Interviewer: The target is a cell division protein from Campylobacteraceae, possibly a single domain of it: MNQNEINDLMYEVSVLLEAVLYFAGVDKKYLRKAAEVYVEMIDEALDDKDLKGVDEVIEVVKFLKADHPEFFKK

The starting binder is an antibody Fv: VH: QVQLVQSGAEVKKPGASVKVSCKAFGYTFTDYYMHWVRQAPGQGLEWVGWINAKKGNTRYAQKFQGRVTMTRDTSISTAYMELSRLRSDDTAVYYCARVPKGYNYEDLSWGQGTMVTVSS VL: DIQMTQSPSSVSASVGDRVTIACQASQYIFFLLNWYQQRPGKAPQLLIYKASKLKSGVPSRFSGSGSGTDFTLTINSLQPEDFATYYCQQYHRFSRTFGGGTKLEIK

Predicted starting complex, target first:
Amino acid sequence: MNQNEINDLMYEVSVLLEAVLYFAGVDKKYLRKAAEVYVEMIDEALDDKDLKGVDEVIEVVKFLKADHPEFFKK
Amino acid sequence: QVQLVQSGAEVKKPGASVKVSCKAFGYTFTDYYMHWVRQAPGQGLEWVGWINAKKGNTRYAQKFQGRVTMTRDTSISTAYMELSRLRSDDTAVYYCARVPKGYNYEDLSWGQGTMVTVSS
Amino acid sequence: DIQMTQSPSSVSASVGDRVTIACQASQYIFFLLNWYQQRPGKAPQLLIYKASKLKSGVPSRFSGSGSGTDFTLTINSLQPEDFATYYCQQYHRFSRTFGGGTKLEIK
Repeated sequence: MNQNEINDLMYEVSVLLEAVLYFAGVDKKYLRKAAEVYVEMIDEALDDKDLKGVDEVIEVVKFLKADHPEFFKK
Repeated sequence: QVQLVQSGAEVKKPGASVKVSCKAFGYTFTDYYMHWVRQAPGQGLEWVGWINAKKGNTRYAQKFQGRVTMTRDTSISTAYMELSRLRSDDTAVYYCARVPKGYNYEDLSWGQGTMVTVSS
Repeated sequence: DIQMTQSPSSVSASVGDRVTIACQASQYIFFLLNWYQQRPGKAPQLLIYKASKLKSGVPSRFSGSGSGTDFTLTINSLQPEDFATYYCQQYHRFSRTFGGGTKLEIK
């Protein structure tokens, strides 16, 4: 896989993460910021857990909601 | 006012173990990770691992897995790194570093370093 | 672990020059990259975190750019105090890896 293909795939992944956050209740105006913070808190959310696959994503989103309730629709 | 004070230099023989301490001052010890980073003479920086000071859980670089143990004593705000089965290429300065639990590295602080020499 | 390839390993430059240092990650690390400056006998000092965020107190002649796998530290208008060794470090998903370093020497 070349660099352009990697970049295209990662764009798709980032857009899908924003969609996941949207359906998890993130206000549309915060989607990009919430996705950035999601990436930043992966280690803190998971550091004491042995999770794999989709359970990692679910846990980070839960941690994000607890730590940054201001991103989420009321 | 944040200060990390490490234990003194150590000279060890191959096959021995070393335990380096890092005592923290001027902040709430349990609010941060403690990282350990080493640097062999004339060489680059190498991350050894981290410990969550509050929870005590750890992560180690793959190279050190099985040889390193990181612990802490919250009652005296001190972190420890123990490296076993020492060999000559473990000769290095070992640093502790206070790292925030978010990725806001504005609060990064370093200890003064501890020289560990492994020679036969 | 994620491998970091840093280039060049050394560079000679004069006061006033512009210098560019590169790091490439073996895996996608988003923006999770720090740049450090280290003087001989001293612990490293943070210059930039999150690829492009300048640490408080660091002169604006330092800048970072890049995301994904390719990252750059730029020093505009070199000063005498800038002659040191520079390291990148990635911190994605519990992994931490430093680049091999770039020694910046006076010409």

Where do they meet?

Designer: On a largely helical, acidic surface. H: and L: mark the antibody's heavy and light chains, unprefixed residues are the target's, and numbering is sequential along each chain. Heavy-chain loops surround Asp47 and Asp48, CDR-L3 reaches Asp43 and Glu56, and CDR-L1 covers the hydrophobic Met10 and Val39. All structures and binding outcomes here are computed predictions, with nothing measured. Each candidate is compared with the template, the best design so far.

Interviewer: What happens with L:Arg93Leu and L:Arg96Thr?

Designer: Computed binding goes down sharply. In the template, these CDR-L3 arginines form salt bridges, L:Arg93 with Glu56 and L:Arg96 with Asp43. Neutral replacements cannot pair those charges, a likely cost, though the model cannot place this candidate reliably.

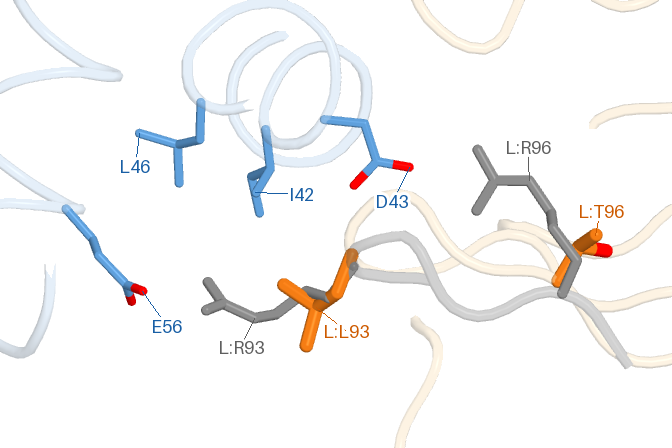
L:Arg93Leu and L:Arg96Thr are laid onto the template's pose, with old side chains gray, new ones orange, and target Ile42, Asp43, Leu46 and Glu56 blue. In every panel, a dashed line is a polar contact in that particular model; the discussion ignores those that don't recur across predictions.

Interviewer: And L:Arg93Lys with L:Arg96Leu?

Designer: That scores below the template. Lysine keeps a positive charge for Glu56, but leucine offers Asp43 none. The pose is again uncertain, so this explanation is an inference.

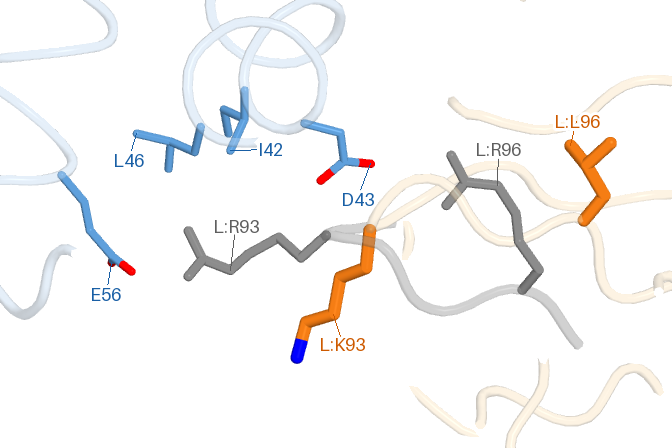
L:Arg93Lys and L:Arg96Leu appear with Ile42, Asp43, Leu46 and Glu56.

Interviewer: How about H:Tyr33Asn and L:Phe30Trp?

Designer: The pair is predicted to bind better and becomes the template. In CDR-L1, phenylalanine lies against Met10 and Val39; the larger tryptophan keeps Val39 and reaches Val13. That hydrophobic coverage may outweigh losing H:Tyr33's hydrogen bond and H:Lys55's salt bridge to Asp47, although neither mutation is tested alone.

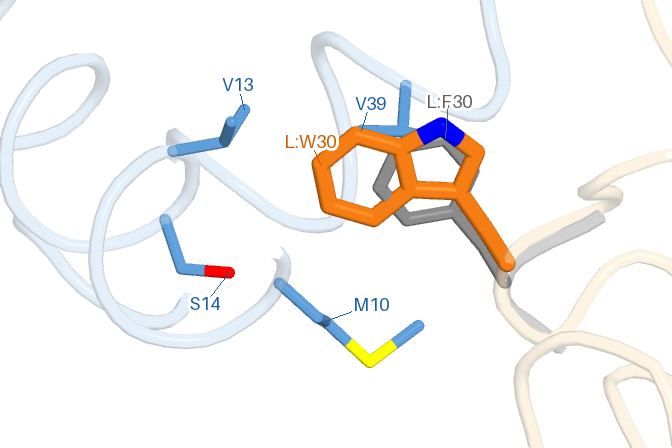
L:Phe30Trp is shown with Met10, Val13, Ser14 and Val39.

Interviewer: What about H:Tyr103Leu with L:Phe94Leu?

Designer: They are expected to hurt badly. In this template, H:Tyr103 of CDR-H3 touches Val37 and Glu40 and hydrogen-bonds to His68, while L:Phe94 rests against Asp43, Leu46 and Asp47. Leucines may fill these spaces poorly, but no dependable pose confirms it.

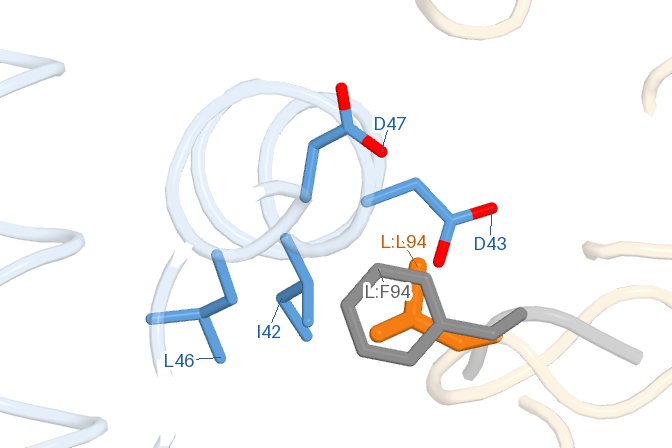
L:Phe94Leu is drawn with Ile42, Asp43, Leu46 and Asp47.

Interviewer: And H:Asn57His with L:Phe94Arg?

Designer: Computed binding goes down. Histidine in CDR-H2 keeps asparagine's contact with Asp48 but drops its hydrogen bond to Asp47. Arginine adds bonds to the target backbone, yet both it and H:Trp50 lack the template's packing against Asp47, which may be the cost.

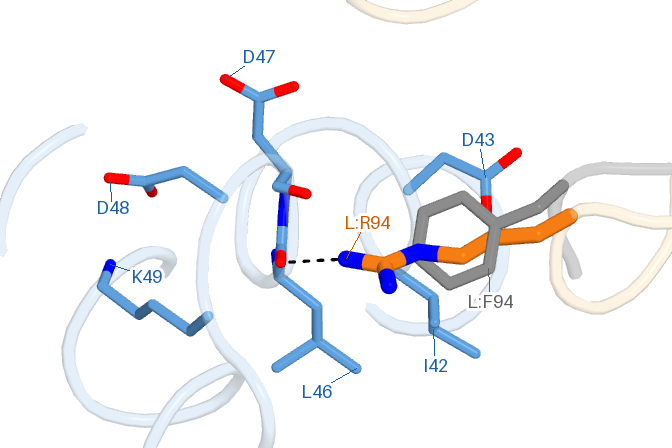
L:Phe94Arg appears with Asp43, Leu46, Asp47 and their neighbours.

Interviewer: What do H:Tyr103Asn and L:Arg96Lys do?

Designer: They score above the template, and both carry forward. Asparagine trades tyrosine's contacts for hydrogen bonds to Asp43 and the Glu40 backbone, while lysine preserves the salt bridge to Asp43. A short amide beside a positive charge seems to suit this acid, even though CDR-L3's backbone bonds to it disappear.

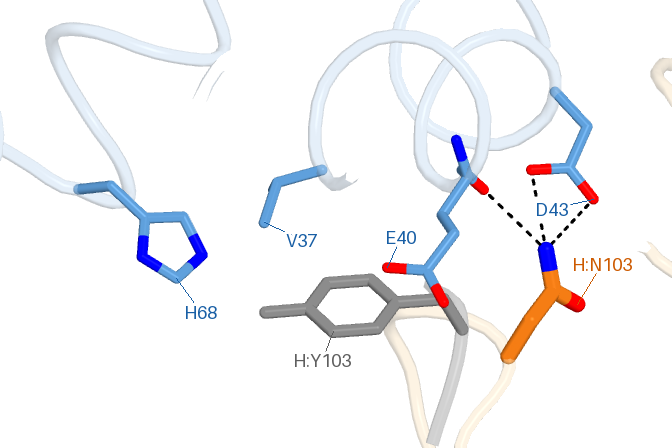
H:Tyr103Asn is shown with Val37, Glu40, Asp43 and His68.

Interviewer: How do L:Trp30Phe and L:Phe94Arg fare?

Designer: They are predicted to bind much worse. Tryptophan here spans Met10, Val13, Ser14 and Val39, whereas phenylalanine reaches only Met10 and Val39. L:Arg94 bonds to Asp43 through its backbone but loses the ring's packing on Asp43 and Leu46. Both changes probably leave less surface buried.

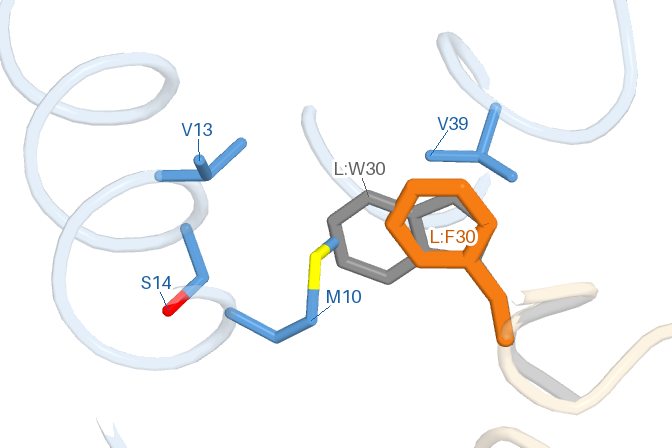
L:Trp30Phe is drawn with Met10, Val13, Ser14 and Val39.

Interviewer: Suppose L:Phe94Arg comes with H:Asn103Gly?

Designer: That falls far below the template. Glycine has no side chain to replace asparagine's bonds to Glu40 and Asp43, and arginine again gives up the packing on Leu46. Positive charge alone appears insufficient, even on an acidic target.

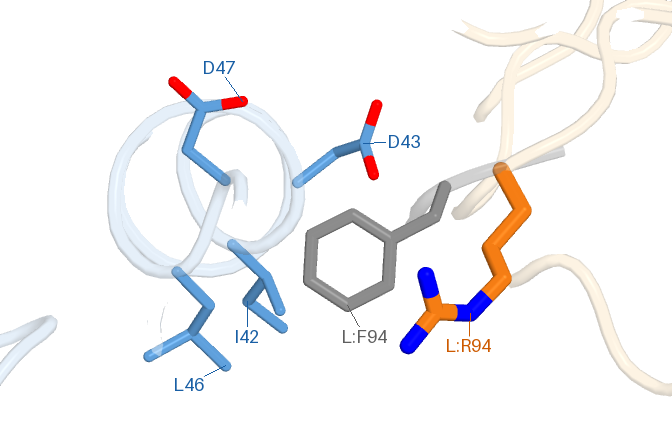
L:Phe94Arg appears with Ile42, Asp43, Leu46 and Asp47.

Interviewer: What of L:Leu32Phe, L:Arg93Leu and L:Phe94Ser?

Designer: By the model, this candidate is much less likely to bind. In the template, L:Leu32 sits against Val39 and Glu40, where a ring might crowd. The other mutations remove the charge facing Glu56 and the ring on Leu46. Without a trustworthy pose, these reasons remain tentative.

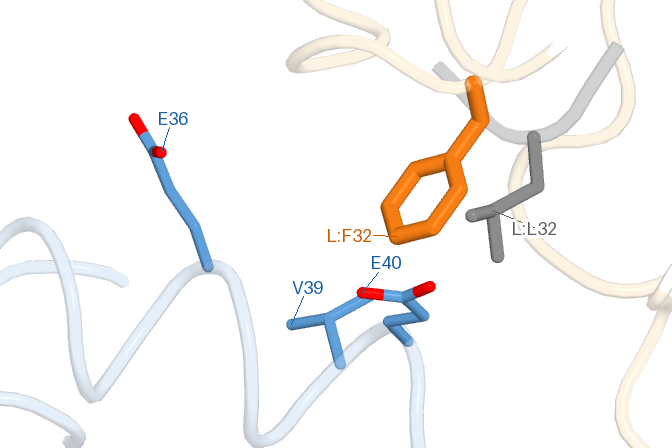
L:Leu32Phe is shown with Glu36, Val39 and Glu40.

Interviewer: And H:Trp50Tyr, H:Gly102Asn and L:Phe94Tyr?

Designer: Computed binding goes up, making this the template. H:Tyr50 hydrogen-bonds to Asp47, which tryptophan only leans against. L:Tyr94 keeps the ring on Leu46 and adds hydrogen bonds to Glu56 and the Leu51 backbone. H:Asn102 loses glycine's backbone bond to Glu44 and merely grazes the target. Elsewhere, L:Trp30 reaches Leu17 and H:Arg59 bonds to the Lys49 backbone. The new hydroxyls plausibly help, but the credit belongs to the set.

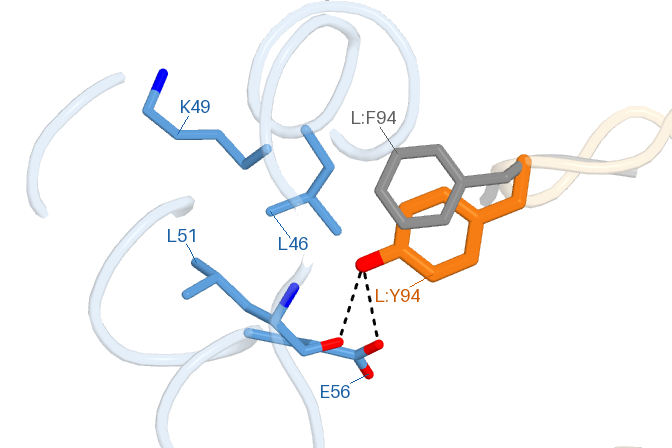
L:Phe94Tyr appears with Leu46, Lys49, Leu51 and Glu56, the old binder laid onto the new pose.

Interviewer: What follows from H:Lys55Phe, L:Phe31Arg and L:Tyr94Asn?

Designer: A large drop in computed binding. H:Lys55's salt bridge to Asp48 goes, and L:Asn94 only brushes Asp43, abandoning Leu46, Leu51 and Glu56. L:Arg31 exchanges packing on Val39 and Glu40 for a salt bridge to Glu36, apparently too little compensation.

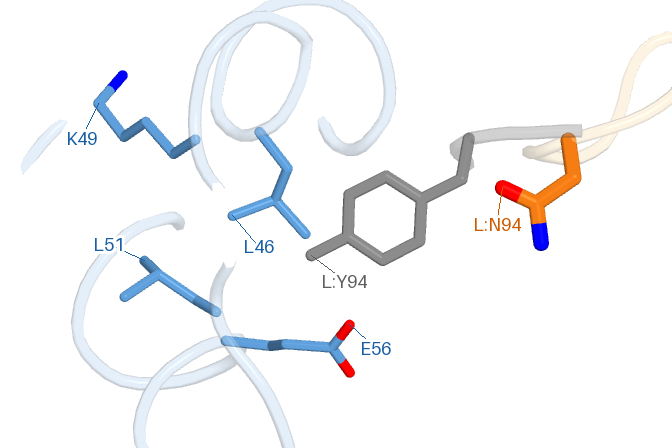
L:Tyr94Asn is drawn with Leu46, Lys49, Leu51 and Glu56.

Interviewer: How about L:Leu32Gly with L:Lys96Tyr?

Designer: It scores far below the template. Glycine removes the side chain resting on Val39, and tyrosine cannot make lysine's salt bridge to Asp43. Either loss could matter; the model settles on no reliable arrangement.

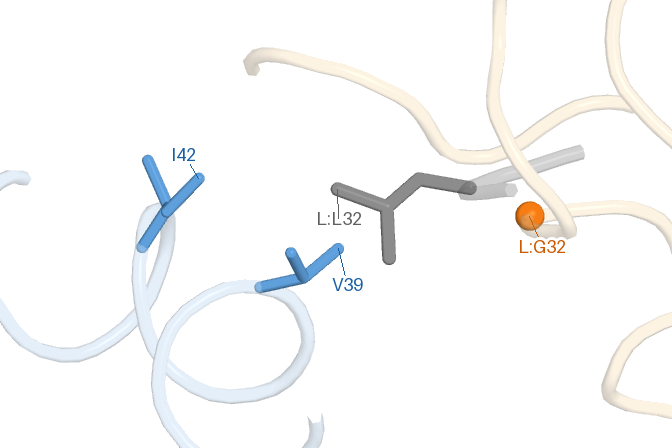
L:Leu32Gly is shown with Val39 and Ile42.

Interviewer: And H:Asn57His with L:Tyr94Arg?

Designer: These are expected to hurt. Histidine again forfeits hydrogen bonding to Asp47. Arginine forms a salt bridge with Glu56 but loses tyrosine's contacts with Leu46 and Leu51, suggesting this spot needs more than a matching charge.

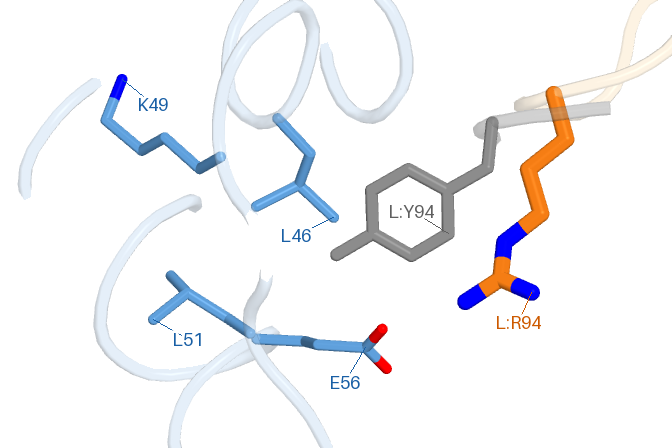
L:Tyr94Arg appears with Leu46, Lys49, Leu51 and Glu56.

Interviewer: What do H:Asn102Arg and L:His92Leu do?

Designer: They score about level with the template, which stays. Arginine forms salt bridges with Glu44 and Asp67 where asparagine hardly makes contact, and leucine sits on Ile42 as histidine does. The contacts don't explain why the added bridges bring no gain.

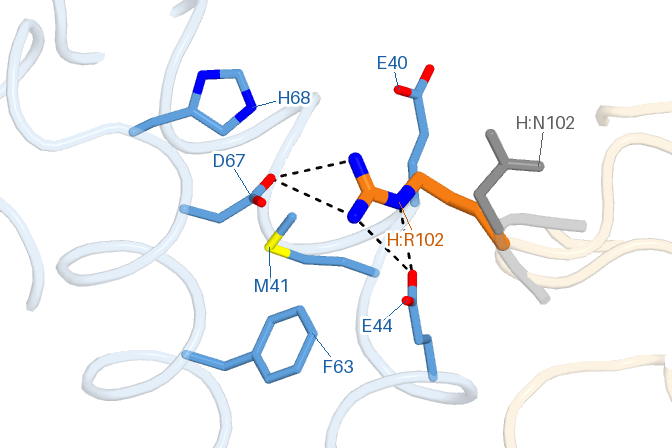
H:Asn102Arg is drawn with Glu40, Met41, Glu44, Phe63, Asp67 and His68.

Interviewer: How do H:Asn57Lys and L:Trp30Val compare?

Designer: The candidate is predicted to bind far worse. Lysine touches Asp47 without asparagine's hydrogen bonds. Valine, though hydrophobic, seems too small: it loses Val13 and Leu17 and scarcely reaches Val39. H:Arg59 also lets go of the Leu46 and Lys49 backbone.

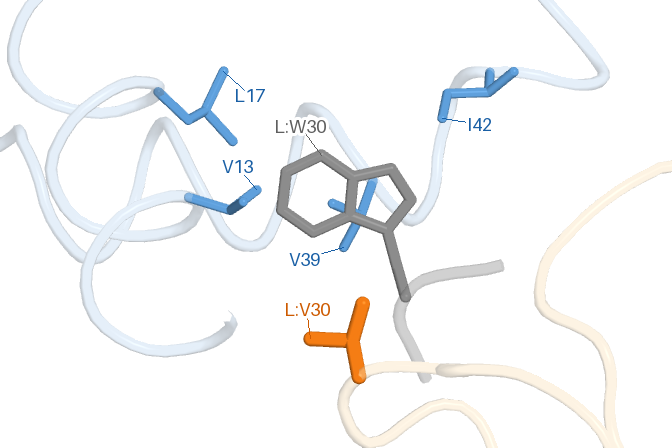
L:Trp30Val is shown with Val13, Leu17, Val39 and Ile42.

Interviewer: What about H:Tyr50Phe and H:Asn103Ile?

Designer: Binding is less likely, by the model. Phenylalanine still touches Asp47 but lacks the hydroxyl that bonds to it. Isoleucine leans on Glu40 instead of hydrogen-bonding to Asp43. Together they suggest these carboxylates prefer donors to nonpolar neighbours.

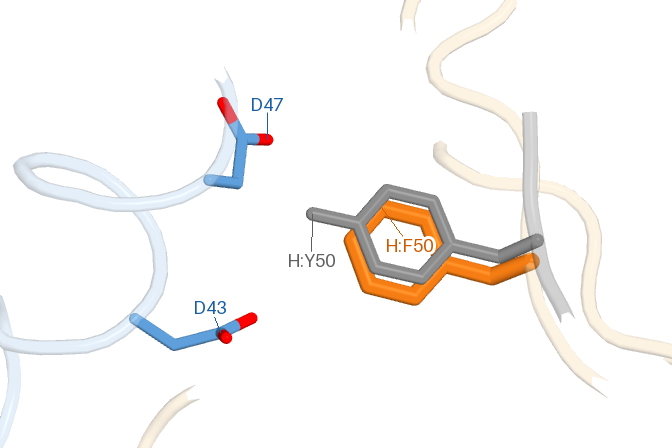
H:Tyr50Phe appears with Asp43 and Asp47.

Interviewer: And H:Arg59Thr, L:Tyr28His and L:Arg93Gly?

Designer: Computed binding goes down steeply. H:Arg59 bonds to the backbone of Leu46, Asp47 and Lys49 and pairs with Asp50, while L:Arg93 lies along Ile42 and Leu46 and pairs with Glu56. Neither short replacement holds a lasting contact, presumably for lack of reach and charge. L:His28 keeps tyrosine's contact with Met10 but loses Val13.

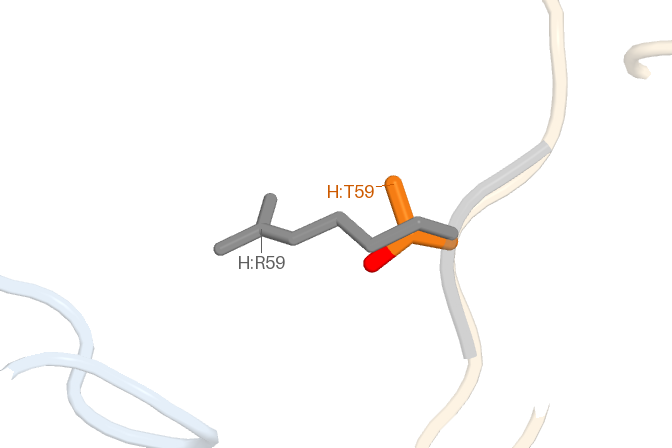
H:Arg59Thr is shown with the old binder laid onto the new pose and no target residue near enough to draw.

Interviewer: Which design ranks highest overall?

Designer: The one carrying H:Tyr33Asn, H:Trp50Tyr, H:Gly102Asn, H:Tyr103Asn, L:Phe30Trp, L:Phe94Tyr and L:Arg96Lys. It is predicted to bind far better than the start, with a confidently modelled interface. Its sequence is: VH: QVQLVQSGAEVKKPGASVKVSCKAFGYTFTDYNMHWVRQAPGQGLEWVGYINAKKGNTRYAQKFQGRVTMTRDTSISTAYMELSRLRSDDTAVYYCARVPKNNNYEDLSWGQGTMVTVSS VL: DIQMTQSPSSVSASVGDRVTIACQASQYIWFLLNWYQQRPGKAPQLLIYKASKLKSGVPSRFSGSGSGTDFTLTINSLQPEDFATYYCQQYHRYSKTFGGGTKLEIK

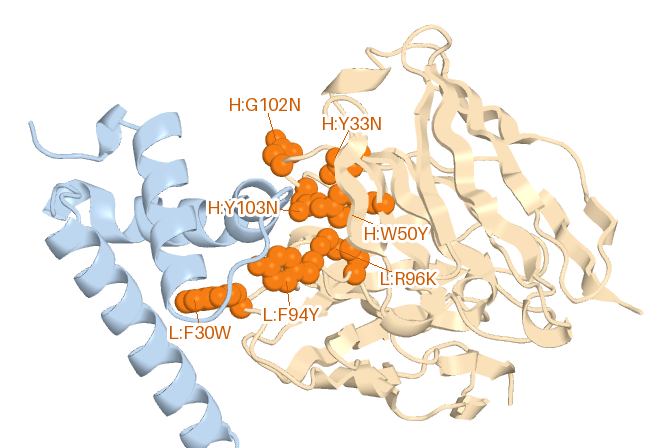
The whole final complex shows the target pale blue, the binder pale orange, and side chains that differ from the start as orange spheres.

Interviewer: So what does this target want from a binder?

Designer: The mutations come in groups, so each position's preference is inferred. The predictions favor hydrogen-bond donors around the central aspartates: H:Tyr50, H:Asn52 and H:Asn57 for Asp47, and H:Asn103 for Asp43. They favor positive side chains that meet particular acids: L:Lys96 at Asp43, L:Arg93 at Glu56, L:Lys50 at Glu40, H:Lys55 at Asp48 and H:Arg59 at Asp50.

For the hydrophobic patch of Met10, Val13, Leu17 and Val39, they favor the broad ring of L:Trp30, flanked by L:Tyr28, L:Phe31 and L:Leu32. Over Leu46 they favor an aromatic, with L:Tyr94 supplying both packing and hydrogen bonds.

They disfavor shrinking L:Trp30, replacing the donors with nonpolar groups, removing the charges that face Asp43 and Glu56, and trading a well-seated ring or amide for arginine or lysine simply because the target is acidic.